# Designing a minibinder for a Caproicibacterium Hpt domain

A phenylalanine, flanked in sequence by an arginine and a leucine, marks this site on an Hpt domain-containing protein from Caproicibacterium. The surrounding surface is mostly helical and mixes hydrophobic side chains with charged ones. All structures and effects described here came from computational prediction, and none was measured.

Target sequence: MSKLTDLLNVYGADTIPTMERFLQDEEMYLDCLLSFSKDEGFQKLEAALQEKNFSAAFDDAHMLKGVAANLGLTPLYKTICVLVEALRTHDYANCDQQLHDIKIEKVRMEKIILQ

Starting binder, 66 residues: MSKSLKFSRSYREIIKSFFLRYLKQNGSIDDESIDELARYLVDEFGEIFDDKDDVKELLEEFKREL

In the starting model, the binder's first helix lay across the target, with binder S10 hydrogen bonded to target D39 and binder F18 against target F22, L23 and M28. Binder R21 formed a salt bridge with target D25. The loop after the second helix set binder F45 against target R21, F22 and N70. Each variant was made from the current lead, initially this design, and compared with it. Mutations always refer to the binder.

## The start of the first helix

Carrying R9E and E47Q, the binder was predicted to bind about as well as the starting design. Binder R9 had only grazed target S35, K38 and D39, and its replacement put a negative charge near target E40. In the loop, binder E47 had brushed target A69 and N70, while glutamine brushed only A69. The original contacts were probably too marginal to matter much. Neither mutation was kept.

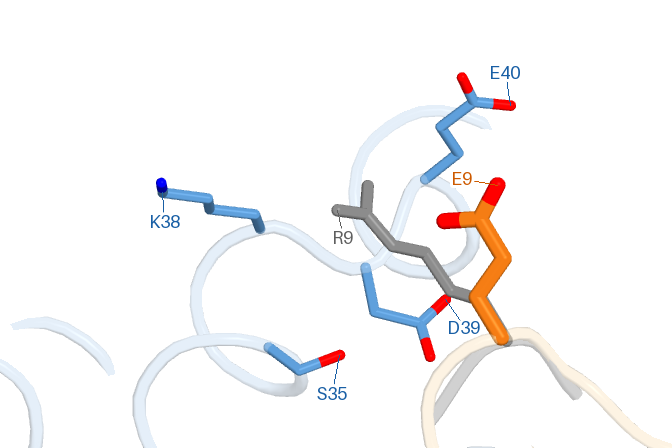
R9E is shown near target S35, K38, D39 and E40, with the old side chain in gray, the new one in orange and target residues in blue. These views use one predicted model apiece and draw its polar contacts as dashes; some don't hold up in repeat predictions, and the text doesn't count them.

Under K6A and R9A, predicted affinity did not move. Binder K6 gave up a faint contact with target M63, which binder L5 now leaned against, and A9 stayed just within reach of target S35 and D39. The two long basic side chains appeared dispensable, and the lead was unchanged.

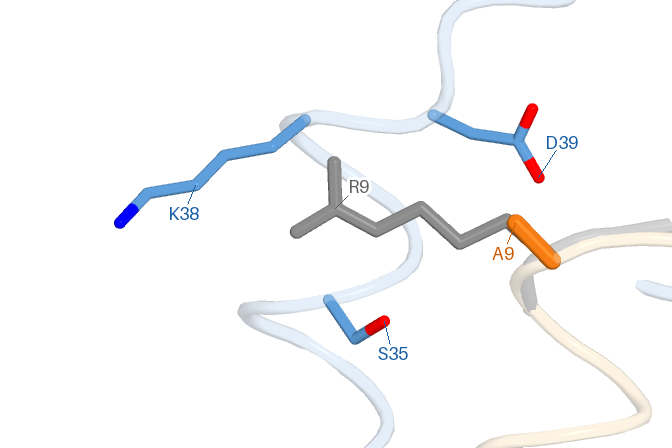
R9A is shown beside target S35, K38 and D39.

## The loop after the second helix

F45M, set against the starting design, gave better predicted binding. Methionine met the same target residues as phenylalanine: R21, F22 and N70. Elsewhere, binder R9 settled against target D39 and binder I48 against target V67. A flexible hydrophobic side chain may have filled the space while letting its neighbors seat more closely. This variant became the current lead.

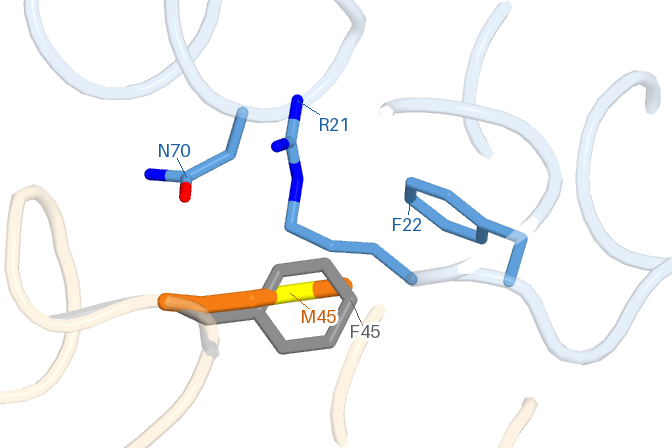
F45M is shown with target R21, F22 and N70.

The variant with E47K and R64A was predicted to lose affinity. Binder E47 had rested on target G66 and A69, whereas lysine only skimmed A69 and N70, and binder R9 lost its packing against target D39. Position 64, in the binder's third helix, had no stable target contact with either side chain. The looser loop was a plausible cause, but an indirect effect of R64A could not be excluded. Both were dropped.

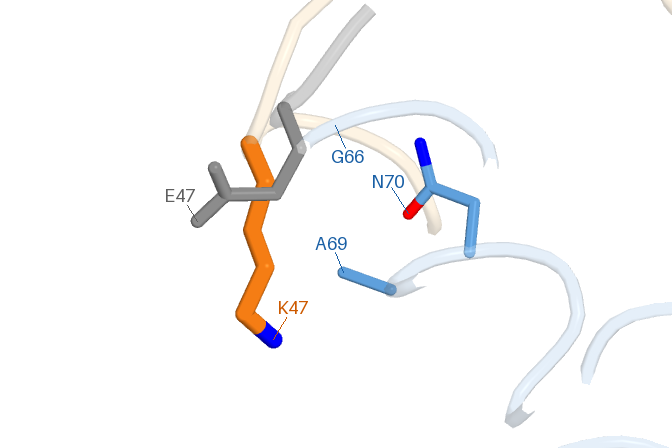
E47K is shown near target G66, A69 and N70.

With E13Q and M45F together, predicted binding improved. Binder Q13 retained the glutamate's contact with target S35 and also reached C32. The restored F45 had its earlier partners, and the backbones of binder E47 and I48 gained hydrogen bonds to target N70.

This new lead differed from the start only by E13Q, so the glutamine was the likely source of the net gain. A neutral amide may suit a surface flanked by target D31 and D39 better than another carboxylate does.

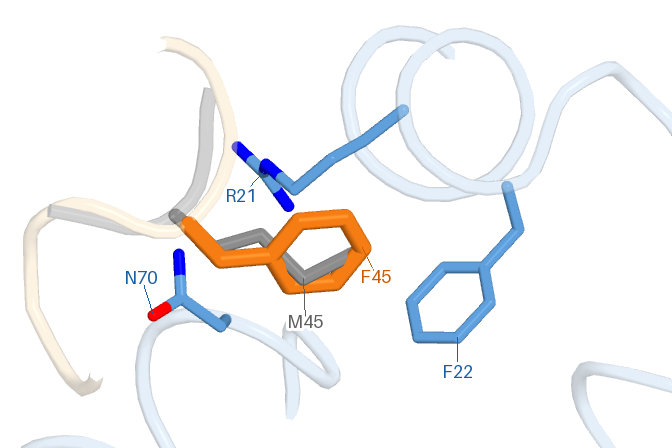
M45F is shown with target R21, F22 and N70.

## The edges of the interface

Combining F7Y, Y11E and G46D brought a gain in predicted affinity. Binder position 7 made no lasting target contact before or after. Position 11 remained at the fringe of target M63, now also brushing V67, and position 46 still only grazed target N70.

The new interactions arose nearby: binder S8 hydrogen bonded to target D39, and binder R9 formed a salt bridge with target E40. The mutated residues' own contacts did not explain the gain, and none could be credited individually. All three were carried into the current lead.

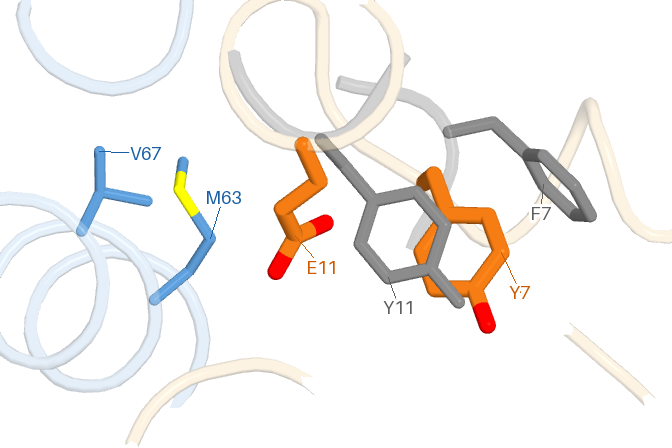
Y11E and F7Y are shown with target M63 and V67.

## The surfaces around target F22 and D39

Carrying F45A, the binder was probably much weaker than the current lead. Alanine lost target F22 and scarcely reached target R21 and N70. Binder E47 also lost its packing and backbone hydrogen bond with target N70, and binder R9 came away from target D39. Since both phenylalanine and methionine had served here, the position seemed to need hydrophobic bulk, perhaps also to hold the loop in place. F45 stayed.

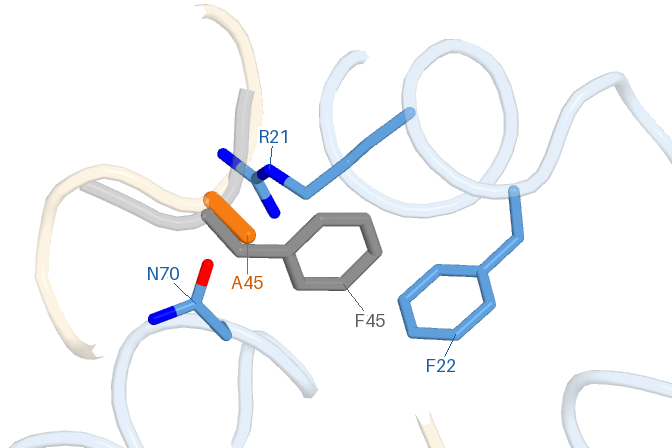
F45A is shown facing target R21, F22 and N70.

Under R9Y and E44R, modelled affinity stayed about level. Tyrosine lay against target S35 and D39 but lacked the arginine's salt bridge to target E40, its contact with K38 and its backbone hydrogen bond to S35. Binder R44 rested against target R21, replacing a hydrogen bond from the E44 backbone. Binder S8 lost its bond to target D39, and Q13 its contact with target C32. These interactions were apparently expendable or offset by the new packing. The lead stood.

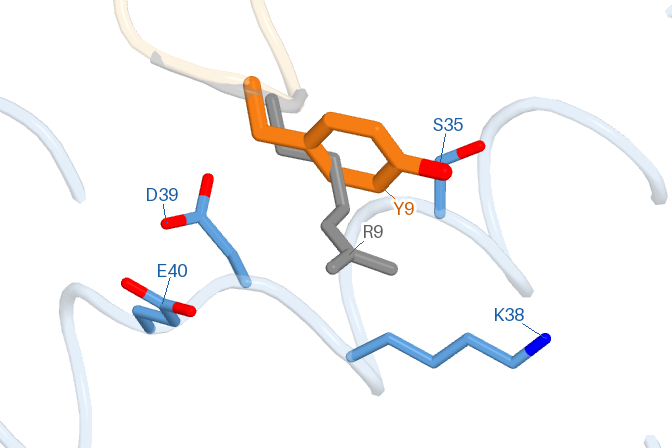
R9Y is shown with target S35, K38, D39 and E40.

For E44P with I48L, the prediction was far worse than for the current lead. Proline touched target R21 without the backbone hydrogen bond. Leucine kept isoleucine's contacts with target G66 and V67 but lost both packing and backbone bonding with N70. Binder R9, Y40 and E47 lost contact with target D39, L23 and G66, respectively.

Proline may have distorted the end of the second helix, or leucine's different branching may have shifted the loop. The two effects could not be separated, and neither mutation was retained.

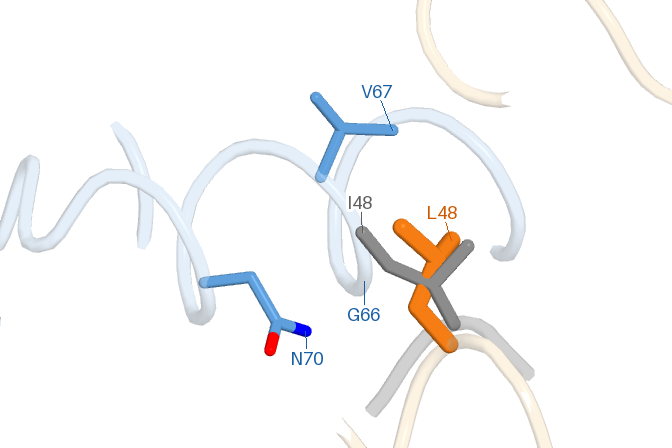
I48L is shown with target G66, V67 and N70.

The variant with E44D and F45Y was expected to lose much of its affinity. The shorter D44 lost the backbone hydrogen bond and only grazed target R21 and N70. Y45 kept the phenylalanine's partners and added a hydrogen bond to the backbone of target R21. At the other end of the site, binder S8 lost its bond to target D39, and R9 withdrew from target K38 and D39. Accommodating the hydroxyl may have tilted the binder, although E44D could also have been responsible. The variant was set aside.

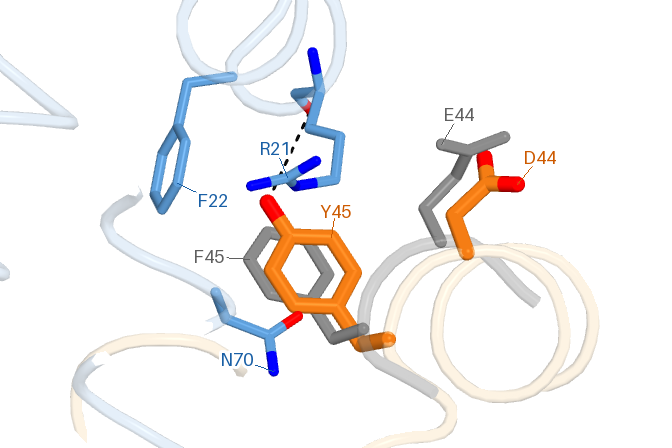
F45Y and E44D are shown with target R21, F22 and N70.

## Contacts with target N70, E40 and D39

With E47K alone, predicted binding held. Like glutamate, lysine lay against target G66, A69 and N70 and made the backbone hydrogen bond to N70, an interaction open to either charge. The earlier loss with E47K and R64A may therefore have come from R64A or from that lead's different loop contacts. The lead kept E47.

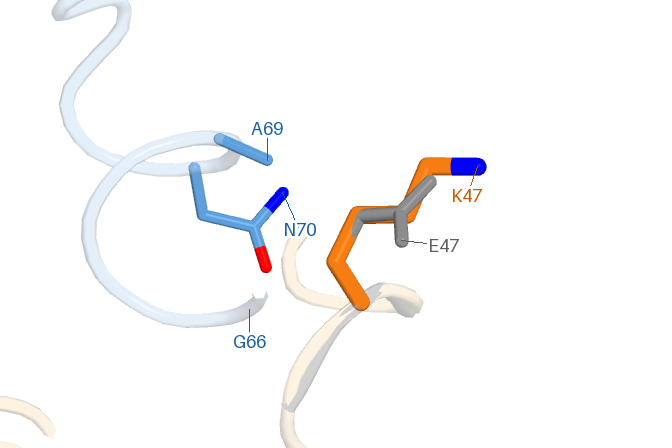
E47K is shown with target G66, A69 and N70.

R9Q left predicted affinity on a par with the current lead. Glutamine gave up target S35 and K38, stayed against D39, and exchanged the salt bridge with E40 for hydrogen bonds to that residue's side chain and backbone. A positive charge seemed unnecessary here, consistent with the earlier substitutions. R9Q was not adopted.

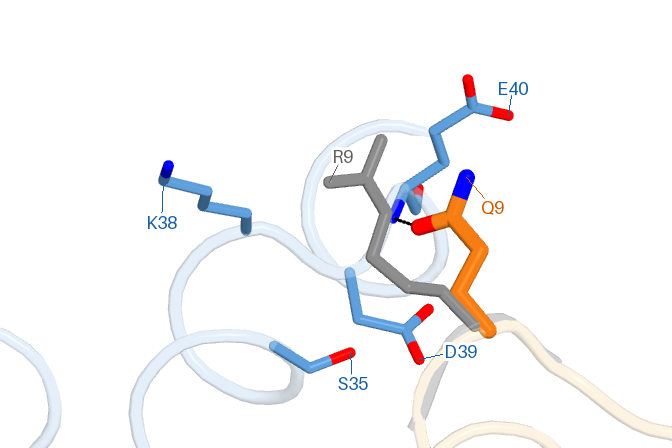
R9Q is shown with target S35, K38, D39 and E40.

Carrying S10A and E47K, the binder was probably no different in strength from the current lead. Alanine lost the serine's side-chain hydrogen bond to target D39 but kept the backbone bond and the contacts with target F36 and V67. K47 again preserved the loop contacts. Binder R9 traded its salt bridge with target E40 for a backbone bond to D39, and binder E11 closed on target M63. Small size and backbone placement appeared to matter more at position 10 than the hydroxyl. The lead was unchanged.

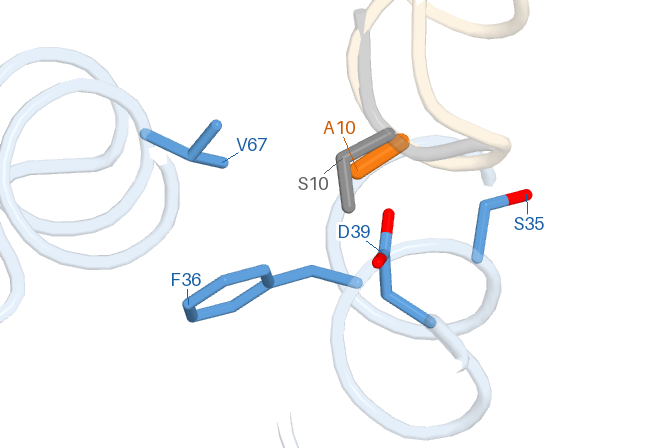
S10A is shown with target S35, F36, D39 and V67.

## The patch at target F22, L23 and M28

Under E11D, F18R and F45Y, predicted affinity fell sharply. The model could not place the binder reliably, so no new contacts could be read. Binder E11 had been peripheral, but F18 had covered target F22, L23 and M28, where a charged arginine would be expected to fit poorly. With F45 also altered, the loss could not be assigned to one mutation. None was kept.

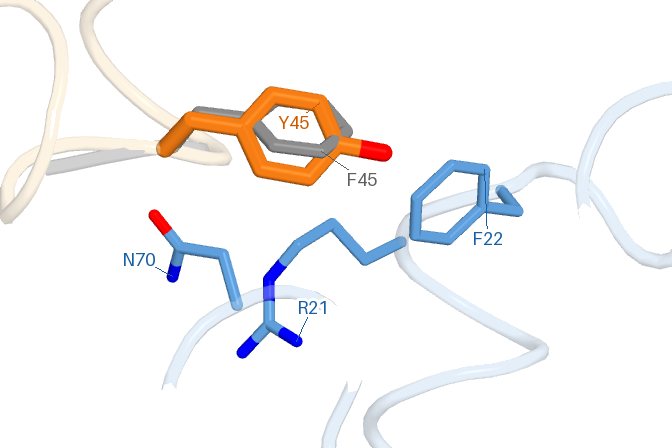
F45Y is shown near target R21, F22 and N70, with the variant superimposed on the earlier design's pose.

R9S, E11Y and F45Y together gave far poorer predicted binding than the current lead. Binder S9 made only a hydrogen bond to target E40, Y11 brushed target V67, and Y45 retained target R21 while losing F22 and N70. Binder Y40 left target L23, E44 lost its backbone bond to target R21, and E47 left target G66.

Position 9 had been tolerant, and tyrosine had occupied position 11 in earlier leads. That made F45Y, now shared by three much weaker predictions, the main suspect, though it was never tested alone. The lead stood.

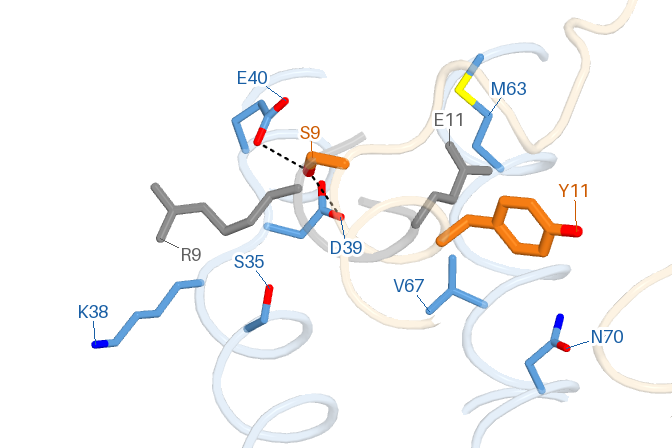
R9S and E11Y are shown with target S35, K38, D39, E40, M63, V67 and N70.

The variant with R21K, E44S and F45P was predicted to lose affinity heavily. Binder K21 preserved the salt bridge to target D25 and the contacts with L23 and M28. Binder S44 lost the backbone bond to target R21 and only skimmed N70, while P45 kept target R21 but lost F22 and N70.

Binder I14 reached target N70, and D46 met target A69 and hydrogen bonded to Y77, but binder R9 left target K38 and D39, and Y40 left target L23. The changes at positions 44 and 45 were likelier causes than R21K. The variant was rejected.

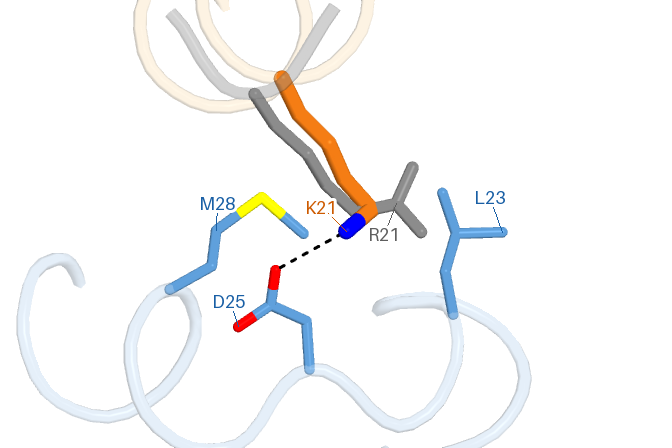
R21K is shown with target L23, D25 and M28.

## The whole interface

The best design overall carried F7Y, Y11E, E13Q and G46D. Its interface was confidently modelled, and its predicted binding was far better than that of the start.

Final sequence: MSKSLKYSRSERQIIKSFFLRYLKQNGSIDDESIDELARYLVDEFDEIFDDKDDVKELLEEFKREL

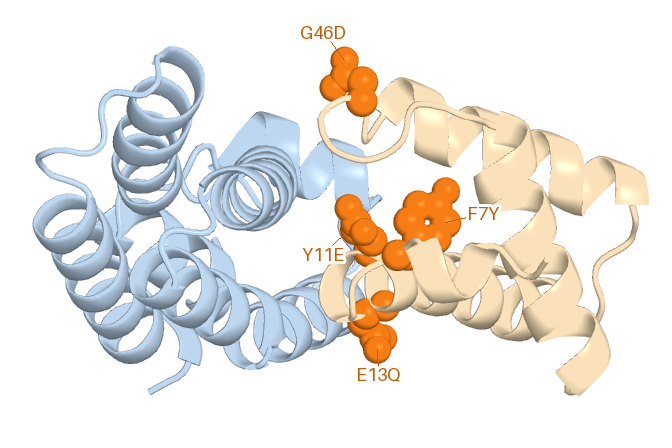
The final complex is shown with the target in pale blue, the binder in pale orange and side chains that differ from the start as orange spheres.

The predictions favored hydrophobic cover on target F22, L23 and M28. Binder position 45 needed a large nonpolar side chain, phenylalanine or methionine. Alanine was very costly there, and every variant with tyrosine or proline fared poorly. Binder F18 and I48 looked worth preserving, although each was changed only alongside other mutations.

Around that center, the favored design had neutral Q13 against target C32 and S35, a small residue at position 10 with its backbone bonded to target D39, and a basic residue at position 21 paired with target D25. Binder Y40 lay on target L23, and the backbone at positions 47 and 48 bonded to target N70. The side chains at positions 9 and 47 offered considerable freedom. The changes to avoid, on these predictions, were those that shrank position 45, put charge on the hydrophobic patch or pulled the loop away from target F22 and N70.